The starting design is a 125-residue nanobody (VHH) directed at the bacterial ribonuclease VapC. All structures and binding effects described here are computed, and none has been measured.

Target sequence: MRYLVDADWLIDATVGRPAAVRTLDCLSTDGLAVSIIAVAEIYEGAFATADPAATLAAFREFLGSYAILPLTDPIIERFARPRAAPRQQGHLIPDMDLLIAATAVEEDLTLVSRNLRHFERIPNLKRYQSS

Starting design: QVQLVESGGGSVQAGGSLRLSCAASGSTSFLFQIGWFRQAPGKEREGVAALSIGSGKTYYANSVKGRFTVSLDNAKNTVYLQMNSLKPEDTALYYCAAKYLLPFGPLDPDNYNYWGQGTQVTVSA

The two are predicted to dock like this:
């Protein structure tokens, strides 16, 4: 298991966007995981559709091929530390992004996300850079 | 790139059976469903049967329920359409197609991203 994939990339793959499909297919040989937090964001999208029940069932089927990583006590401890940190940060990082980043750091995974600005100041976070 | 190749078409008398095959190759990791569609002369392409790759859940048009069965061989990346009790009305060019998850709609041809070239099925009275 090498990569932690954020919801934005997975959503793009579910609609067949070529860059997302091509990239995630390439990375999948090294192992793709998904945070339970990203699953929550994907499920939220289902409730905005014309048929939420059918869409949610389809998302469960799609996600069934991934390793879904839970929030563990070590992950929560890592999440909590920056929230207690000194006021050296000029910008707030959303709690959902902090939980995903804490998962990636704790599990030693490379984060695949389009919101790289939220993550640039998180120490020890490996981030996928497309070439 | 996804490539779909149909085979198994042919001519058969009414009441007969045929089995169509659809071999998928290329970047198939994110394909969600594979479907069978048909188009008779002068008619629009219509959904016949579909299968969700992960769950194996199947979908059938009312006109073929109980006569046609769709199945998947994961090891060969191949989807089959078993067609039993064939009728002259089943005469058509049959297409294999594949789609991503969204938009949902397993028998709607407008939702499908990749298409094979088709294989002819002819059912004589």
């Amino acid at each position: 298991m090498r990569y932690l994939v954020d919801a934005d990339w997975l959503i793009d793959a579910t609609v067949g966007r070529p860059a997302a499909v091509r990239t995630l297919d390439c990375l999948s040989t090294d192992g793709l995981a998904v945070s339970i937090i990203a699953v929550a964001e994907i499920y939220e999208g289902a409730f905005a559709t014309a048929d939420p029940a059918a869409t949610l069932a389809a998302f469960r089927e799609f996600l069934g091929s991934y390793a879904i990583l839970p929030l563990t006590d070590p992950i929560i401890e890592r999440f909590a530390r920056p929230r207690a940190a000194p006021r050296q940060q000029g910008h707030l990082i959303p709690d959902m992004d902090l939980l995903i980043a804490a998962t990636a750091v704790e599990e030693d995974l490379t984060l695949v996300s389009r919101n790289l600005r939220h993550f640039e100041r998180i120490p020890n976070l490996k981030r996928y850079q497309s070439s | 790139q996804v490539q779909l190749v149909e085979s198994g078409g042919g001519s058969v008398q009414a009441g007969g059976s045929l089995r169509l095959s659809c071999a998928a190759s290329g970047s198939t990791s994110f394909l969600f469903q594979i479907g069978w569609f048909r188009q008779a002369p002068g008619k629009e392409r219509e959904g016949v049967a579909a299968l969700s790759i992960g769950s194996g859940k199947t979908y059938y048009a009312n006109s073929v329920k109980g006569r046609f069965t769709v199945s998947l061989d994961n090891a060969k990346n191949t989807v089959y359409l078993q067609m039993n009790s064939l009728k002259p009305e089943d005469t058509a060019l049959y297409y294999c197609a594949a789609k991503y998850l969204l938009p949902f709609g397993p028998l709607d041809p407008d939702n499908y991203n990749y298409w094979g070239q088709g294989t002819q099925v002819t059912v004589s009275a």

Residues are numbered sequentially along each chain, without an antibody numbering scheme.

The nanobody sits on a mostly helical surface. In CDR1, Ser29 hydrogen-bonds to target Asp25, Phe30 lies against target Ala13, Leu24, Asp25 and Phe62, and Phe32 covers target Ala58, Glu61 and Phe62. In CDR2, Ser52 and Ser55 hydrogen-bond to target Glu61. CDR3 contributes the side chains of Tyr100, Leu101, Leu102 and Phe104, and both leucines form backbone-to-backbone hydrogen bonds with target Thr14.

Each variant is made from, and compared with, the incumbent, meaning the best design so far. Substitutions always refer to the binder.

## Variant 1: Leu102→Val

Leu102→Val is computed to be strongly unfavorable. The CDR3 leucine rests on target Val15 and Phe59 while its backbone bonds to Thr14, but with valine no reliable binding pose emerges. A shorter side chain branched next to the backbone may both fall short of that surface and disturb the hydrogen bond.

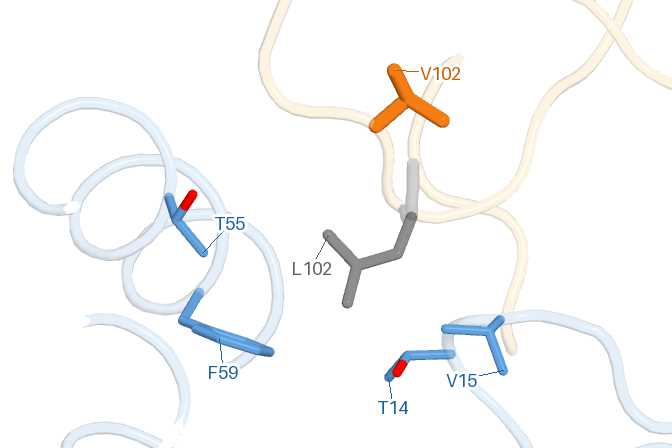
Leu102→Val near target Thr14, Val15 and Phe59, with the old side chain gray, the new one orange and target residues blue. Each close-up shows one of several predicted models, with close polar atoms joined by dashes; the text counts only contacts that most of the models share.

## Variant 2: Leu101→Trp

For Leu101→Trp, the predicted effect is strongly negative. Leu101 in CDR3 nestles among target Thr14, Ala58, Phe59 and Phe62, and the variant cannot be placed with confidence. The rigid double ring is probably too bulky for this space.

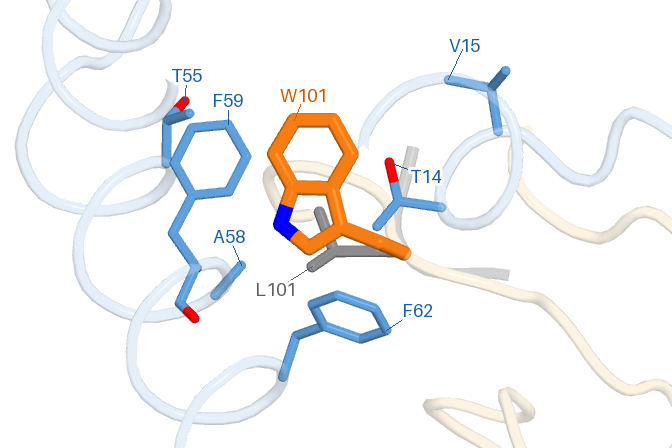
Leu101→Trp near target Thr14, Ala58, Phe59 and Phe62.

## Variant 3: Ile53→Leu + Tyr100→Phe + Leu101→Pro

Ile53→Leu + Tyr100→Phe + Leu101→Pro is computed to be highly unfavorable, and the pose becomes uncertain. Ile53 in CDR2 has no lasting target contact, while Tyr100 lies on target Val15, Gly16 and Val21. Proline lacks an amide hydrogen and restricts the backbone, so it could upset the pairing with target Thr14, although its effect is not isolated.

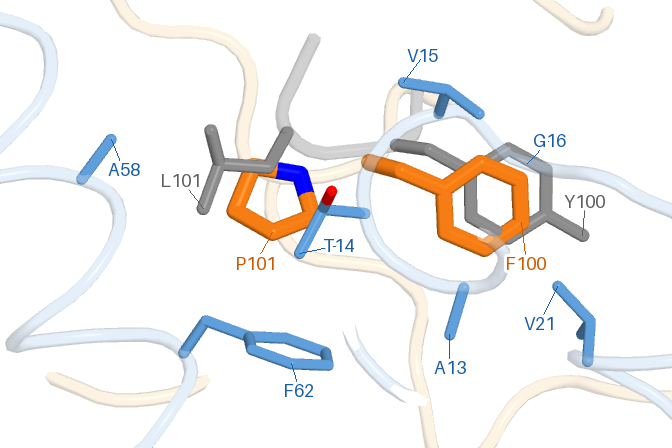
Leu101→Pro and Tyr100→Phe near target Thr14, Val15, Gly16 and Val21.

## Variant 4: Tyr100→Glu

Tyr100→Glu has a large negative predicted effect. The ring's contacts with target Val15, Gly16 and Val21 give way to an ill-defined complex. A carboxylate is costly to strip of water and probably covers this nonpolar patch poorly.

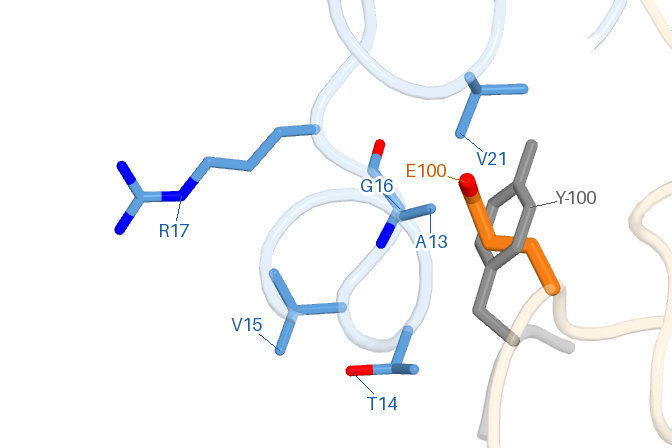
Tyr100→Glu laid onto the earlier design's pose, near target Val15, Gly16 and Val21.

## Variant 5: Ser27→Asp + Phe32→Tyr

The CDR1 pair Ser27→Asp + Phe32→Tyr is computed to be unfavorable, with no dependable pose. Ser27 only grazes target Asp25, and an aspartate there could be repelled. Alternatively, the added hydroxyl at 32 may fit badly against target Ala58, Glu61 and Phe62.

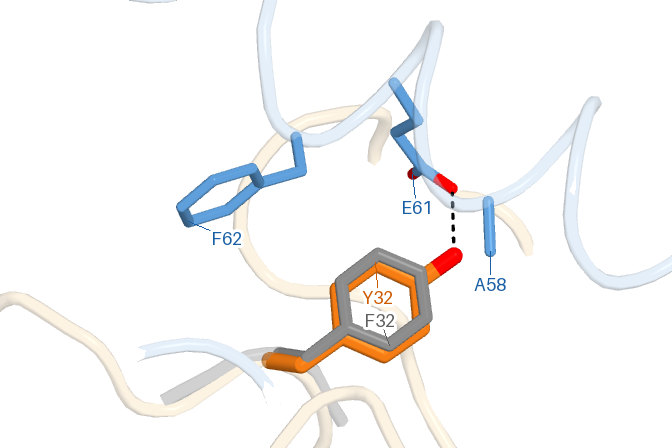
Phe32→Tyr near target Ala58, Glu61 and Phe62.

## Variant 6: Ser29→Arg + Gly54→Arg + Asn113→Ser

For Ser29→Arg + Gly54→Arg + Asn113→Ser, the predicted effect is positive. Arg29 replaces a hydrogen bond to target Asp25 with a salt bridge and also reaches target Ser28. In CDR2, where glycine only brushed target Glu61, Arg54 lies along Glu61 and Phe62. Position 113 in CDR3 has no steady contact in either form.

Long, positive side chains plausibly suit these two acidic spots, though no single substitution can be credited. All three are carried forward in the new incumbent.

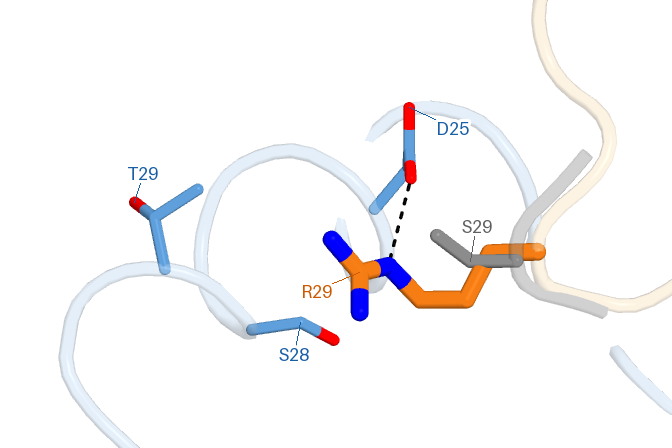
Ser29→Arg near target Asp25 and Ser28.

## Variant 7: Phe32→Glu + Arg54→Val + Leu102→His

Phe32→Glu + Arg54→Val + Leu102→His is computed to be very unfavorable, leaving the binder without a clear placement. Glutamate replaces a ring beside target Glu61, valine removes the nearby positive charge, and histidine brings polarity to a position facing target Val15 and Phe59. Any of these could be responsible.

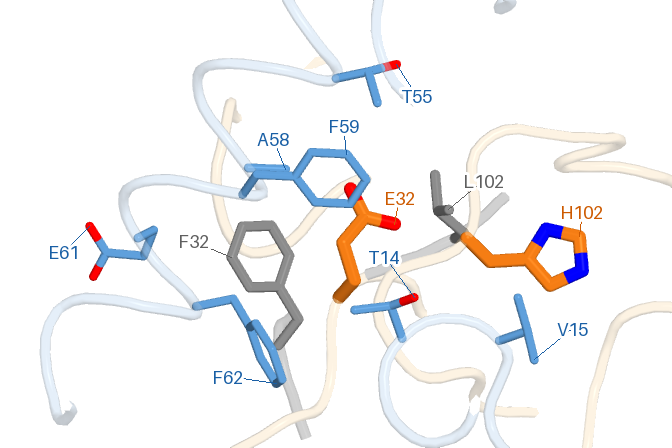
Leu102→His and Phe32→Glu near target Val15, Phe59 and Glu61.

## Variant 8: Ser52→Arg

Ser52→Arg is computed to be about neutral. The CDR2 serine makes only marginal contact with target Glu61 in this incumbent, whereas arginine forms a salt bridge to it and leans on target Ala58. Meanwhile, binder Arg54 loses its contact with target Phe62, which may offset the gain. Ser52 stays.

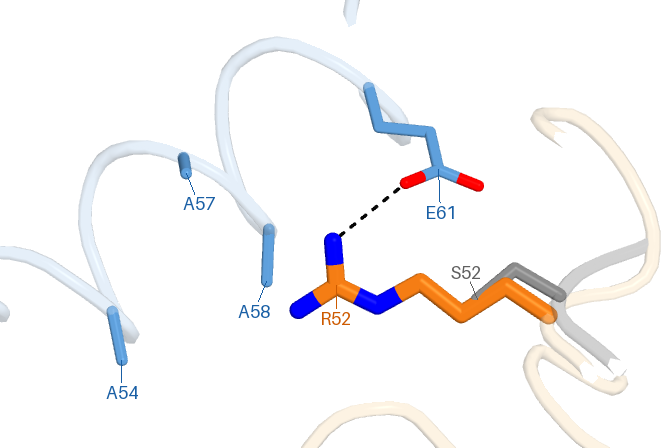
Ser52→Arg near target Ala58 and Glu61.

## Variant 9: Phe104→Leu

Phe104→Leu is computed to be favorable. This CDR3 side chain keeps its contact with target Ala54 and trades Ala58 for Thr55, while binder Arg54 comes away from target Glu61. The smaller, more flexible leucine may fit this stretch of helix better than a flat ring. The variant becomes the incumbent.

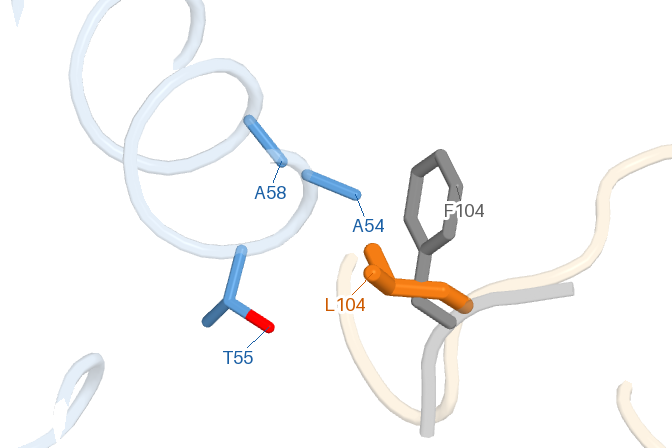
Phe104→Leu near target Ala54, Thr55 and Ala58.

## Variant 10: Tyr100→Val + Leu101→Met + Leu104→Ile

With Tyr100→Val + Leu101→Met + Leu104→Ile, the predicted effect is sharply negative, and the docking is unresolved. All three positions touch the target in the incumbent. Valine gives up the broad ring over target Val15, Gly16 and Val21, which is one possible cause, but the two milder exchanges cannot be judged separately.

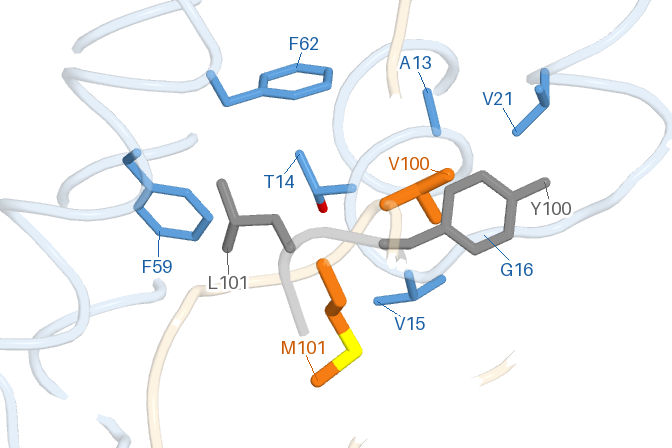
Leu101→Met and Tyr100→Val near target Thr14, Val15, Val21 and Phe62.

## Variant 11: Tyr100→Leu + Leu101→Phe

Tyr100→Leu + Leu101→Phe is computed to be strongly unfavorable, and no trustworthy pose results. The pair removes a ring from the target's Val15 patch and adds one beside target Phe59 and Phe62. Both positions remain hydrophobic, suggesting that shape matters as well.

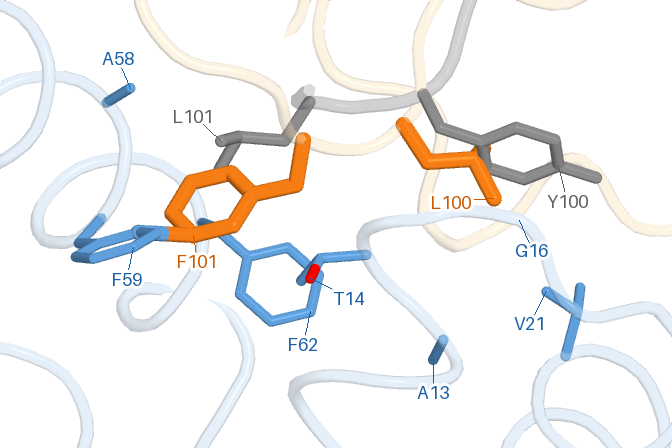
Leu101→Phe and Tyr100→Leu near target Gly16, Val21, Phe59 and Phe62.

## Variant 12: Phe30→Leu + Tyr100→Lys

The predicted effect of Phe30→Leu + Tyr100→Lys is strongly negative, with the binder's position left in doubt. In the incumbent, Phe30 spans target Ala13, Val21, Leu24, Asp25 and Phe62, sharing Val21 with Tyr100. Losing both rings, and adding a charge, probably leaves this nonpolar area poorly covered.

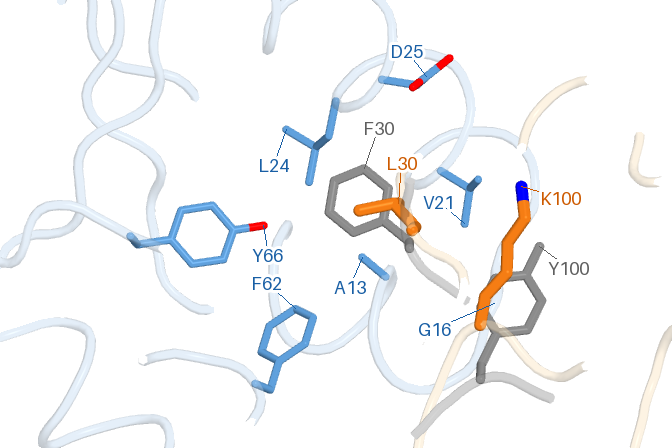
Phe30→Leu and Tyr100→Lys laid onto the earlier design's pose, near target Ala13, Val21, Leu24 and Phe62.

## Variant 13: Ser52→Lys + Tyr100→Ile

Ser52→Lys + Tyr100→Ile is computed to be highly unfavorable and yields no convincing complex. Ser52 hydrogen-bonds to target Glu61 in the current incumbent. Since arginine was tolerated there earlier, loss of the ring at 100 is the likelier cause, though this remains an inference.

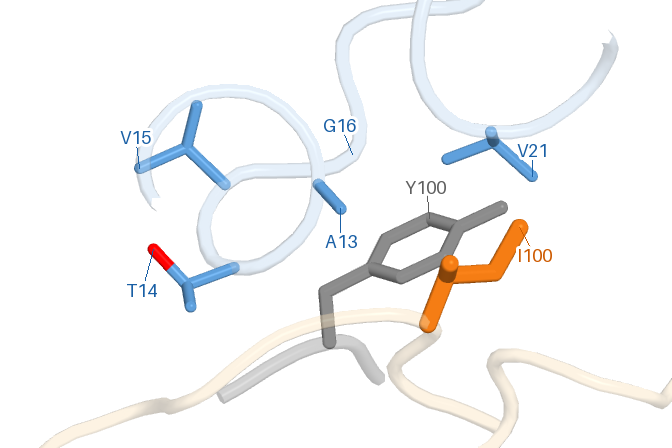
Tyr100→Ile laid onto the earlier design's pose, near target Val15, Gly16 and Val21.

## Variant 14: Tyr100→His

For Tyr100→His, the predicted effect is negative. Histidine still meets target Val15, Gly16 and Val21, and binder Arg54 regains target Glu61, so the contacts alone do not explain the decline. A smaller, more polar ring may preserve the pose while burying the patch less effectively.

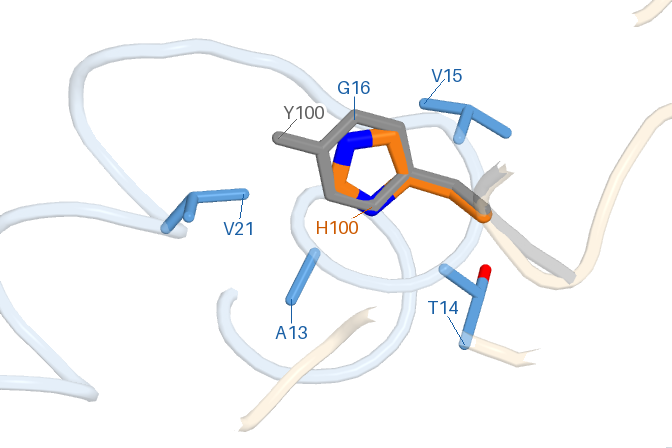
Tyr100→His near target Val15, Gly16 and Val21.

## Variant 15: Arg29→Pro

Arg29→Pro is computed to be very unfavorable. Proline still touches target Asp25 but loses the salt bridge and the contact with target Ser28. Elsewhere, binder Leu104 leaves target Thr55 and binder Arg54 picks up target Glu61. The result supports a role for the charge pair, although proline may also distort CDR1.

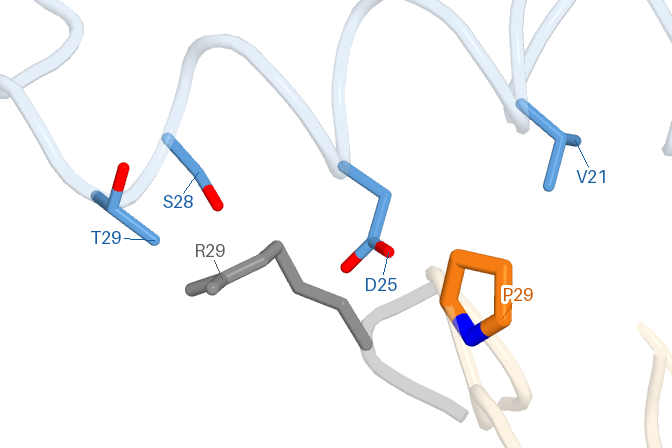
Arg29→Pro near target Asp25 and Ser28.

## Variant 16: Ser27→Glu + Phe30→Trp + Arg54→Tyr

Ser27→Glu + Phe30→Trp + Arg54→Tyr has a large negative predicted effect, and its pose is unreliable. Glutamate brings like charge near target Asp25, and tryptophan may overfill the space around target Leu24 and Phe62. Tyrosine displaces an arginine that here hydrogen-bonds to target Ser65 and the backbone of Phe62. Their separate effects are unknown.

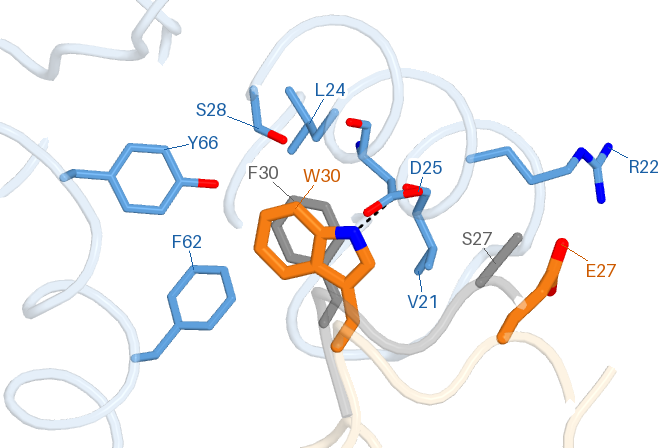
Phe30→Trp and Ser27→Glu near target Leu24, Asp25 and Phe62.

## Variant 17: Leu101→Met + Pro106→Gly

Leu101→Met + Pro106→Gly is computed to be favorable. Methionine keeps the backbone bond to target Thr14 and the packing against Thr14, Ala58, Phe59 and Phe62. Position 106 in CDR3 has no steady contact before or after. Binder Arg54 gains target Glu61, while binder Leu102 loses target Phe59.

These shifts do not clearly explain the gain. A flexible methionine or a less constrained loop might allow a better fit. Both substitutions are kept, and methionine's tolerance here suggests that the other substitutions drove the loss in variant 10.

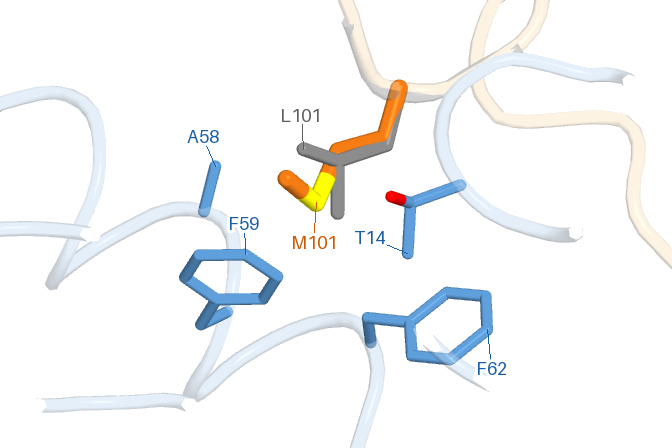
Leu101→Met near target Thr14, Ala58, Phe59 and Phe62.

## The final design

Variant 17 is the best design overall, carrying Ser29→Arg + Gly54→Arg + Leu101→Met + Phe104→Leu + Pro106→Gly + Asn113→Ser. It is computed to be far more favorable than the start, and its interface is modelled with confidence.

Final design: QVQLVESGGGSVQAGGSLRLSCAASGSTRFLFQIGWFRQAPGKEREGVAALSIRSGKTYYANSVKGRFTVSLDNAKNTVYLQMNSLKPEDTALYYCAAKYMLPLGGLDPDNYSYWGQGTQVTVSA

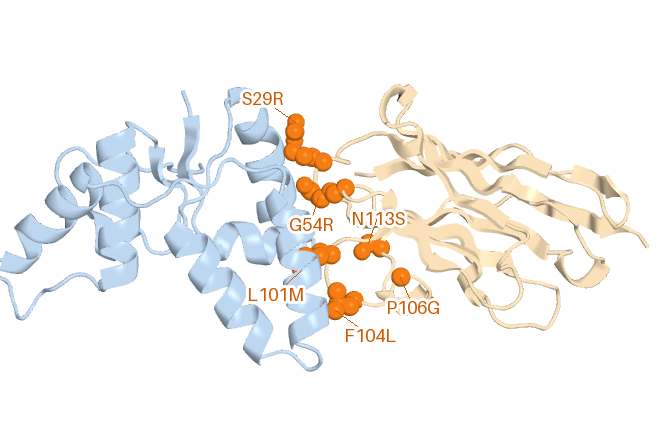
The whole final complex, with the target pale blue, the binder pale orange and side chains that differ from the start as orange spheres.

## What the target wants from a binder

The predictions favor a hydrophobic center anchored by backbone bonds from binder positions 101 and 102 to target Thr14. They favor tyrosine at 100 over target Val15, Gly16 and Val21, a flexible methionine or leucine at 101 against target Phe59 and Phe62, and leucine at 102 and 104. Phe30 and Phe32 complete this center, though they were only ever replaced in combinations.

Around it, the predictions favor arginine at 29 for target Asp25, with Arg54 and the hydrogen-bonding Ser55 beside target Glu61. A further salt bridge from 52 brings no computed benefit.

They disfavor glutamate or histidine at 100, tryptophan at 101, valine at 102 and proline at 29. Less certainly, because the evidence comes from combined substitutions, they argue against other replacements for Tyr100, phenylalanine or proline at 101, and acidic side chains facing target Asp25 or Glu61.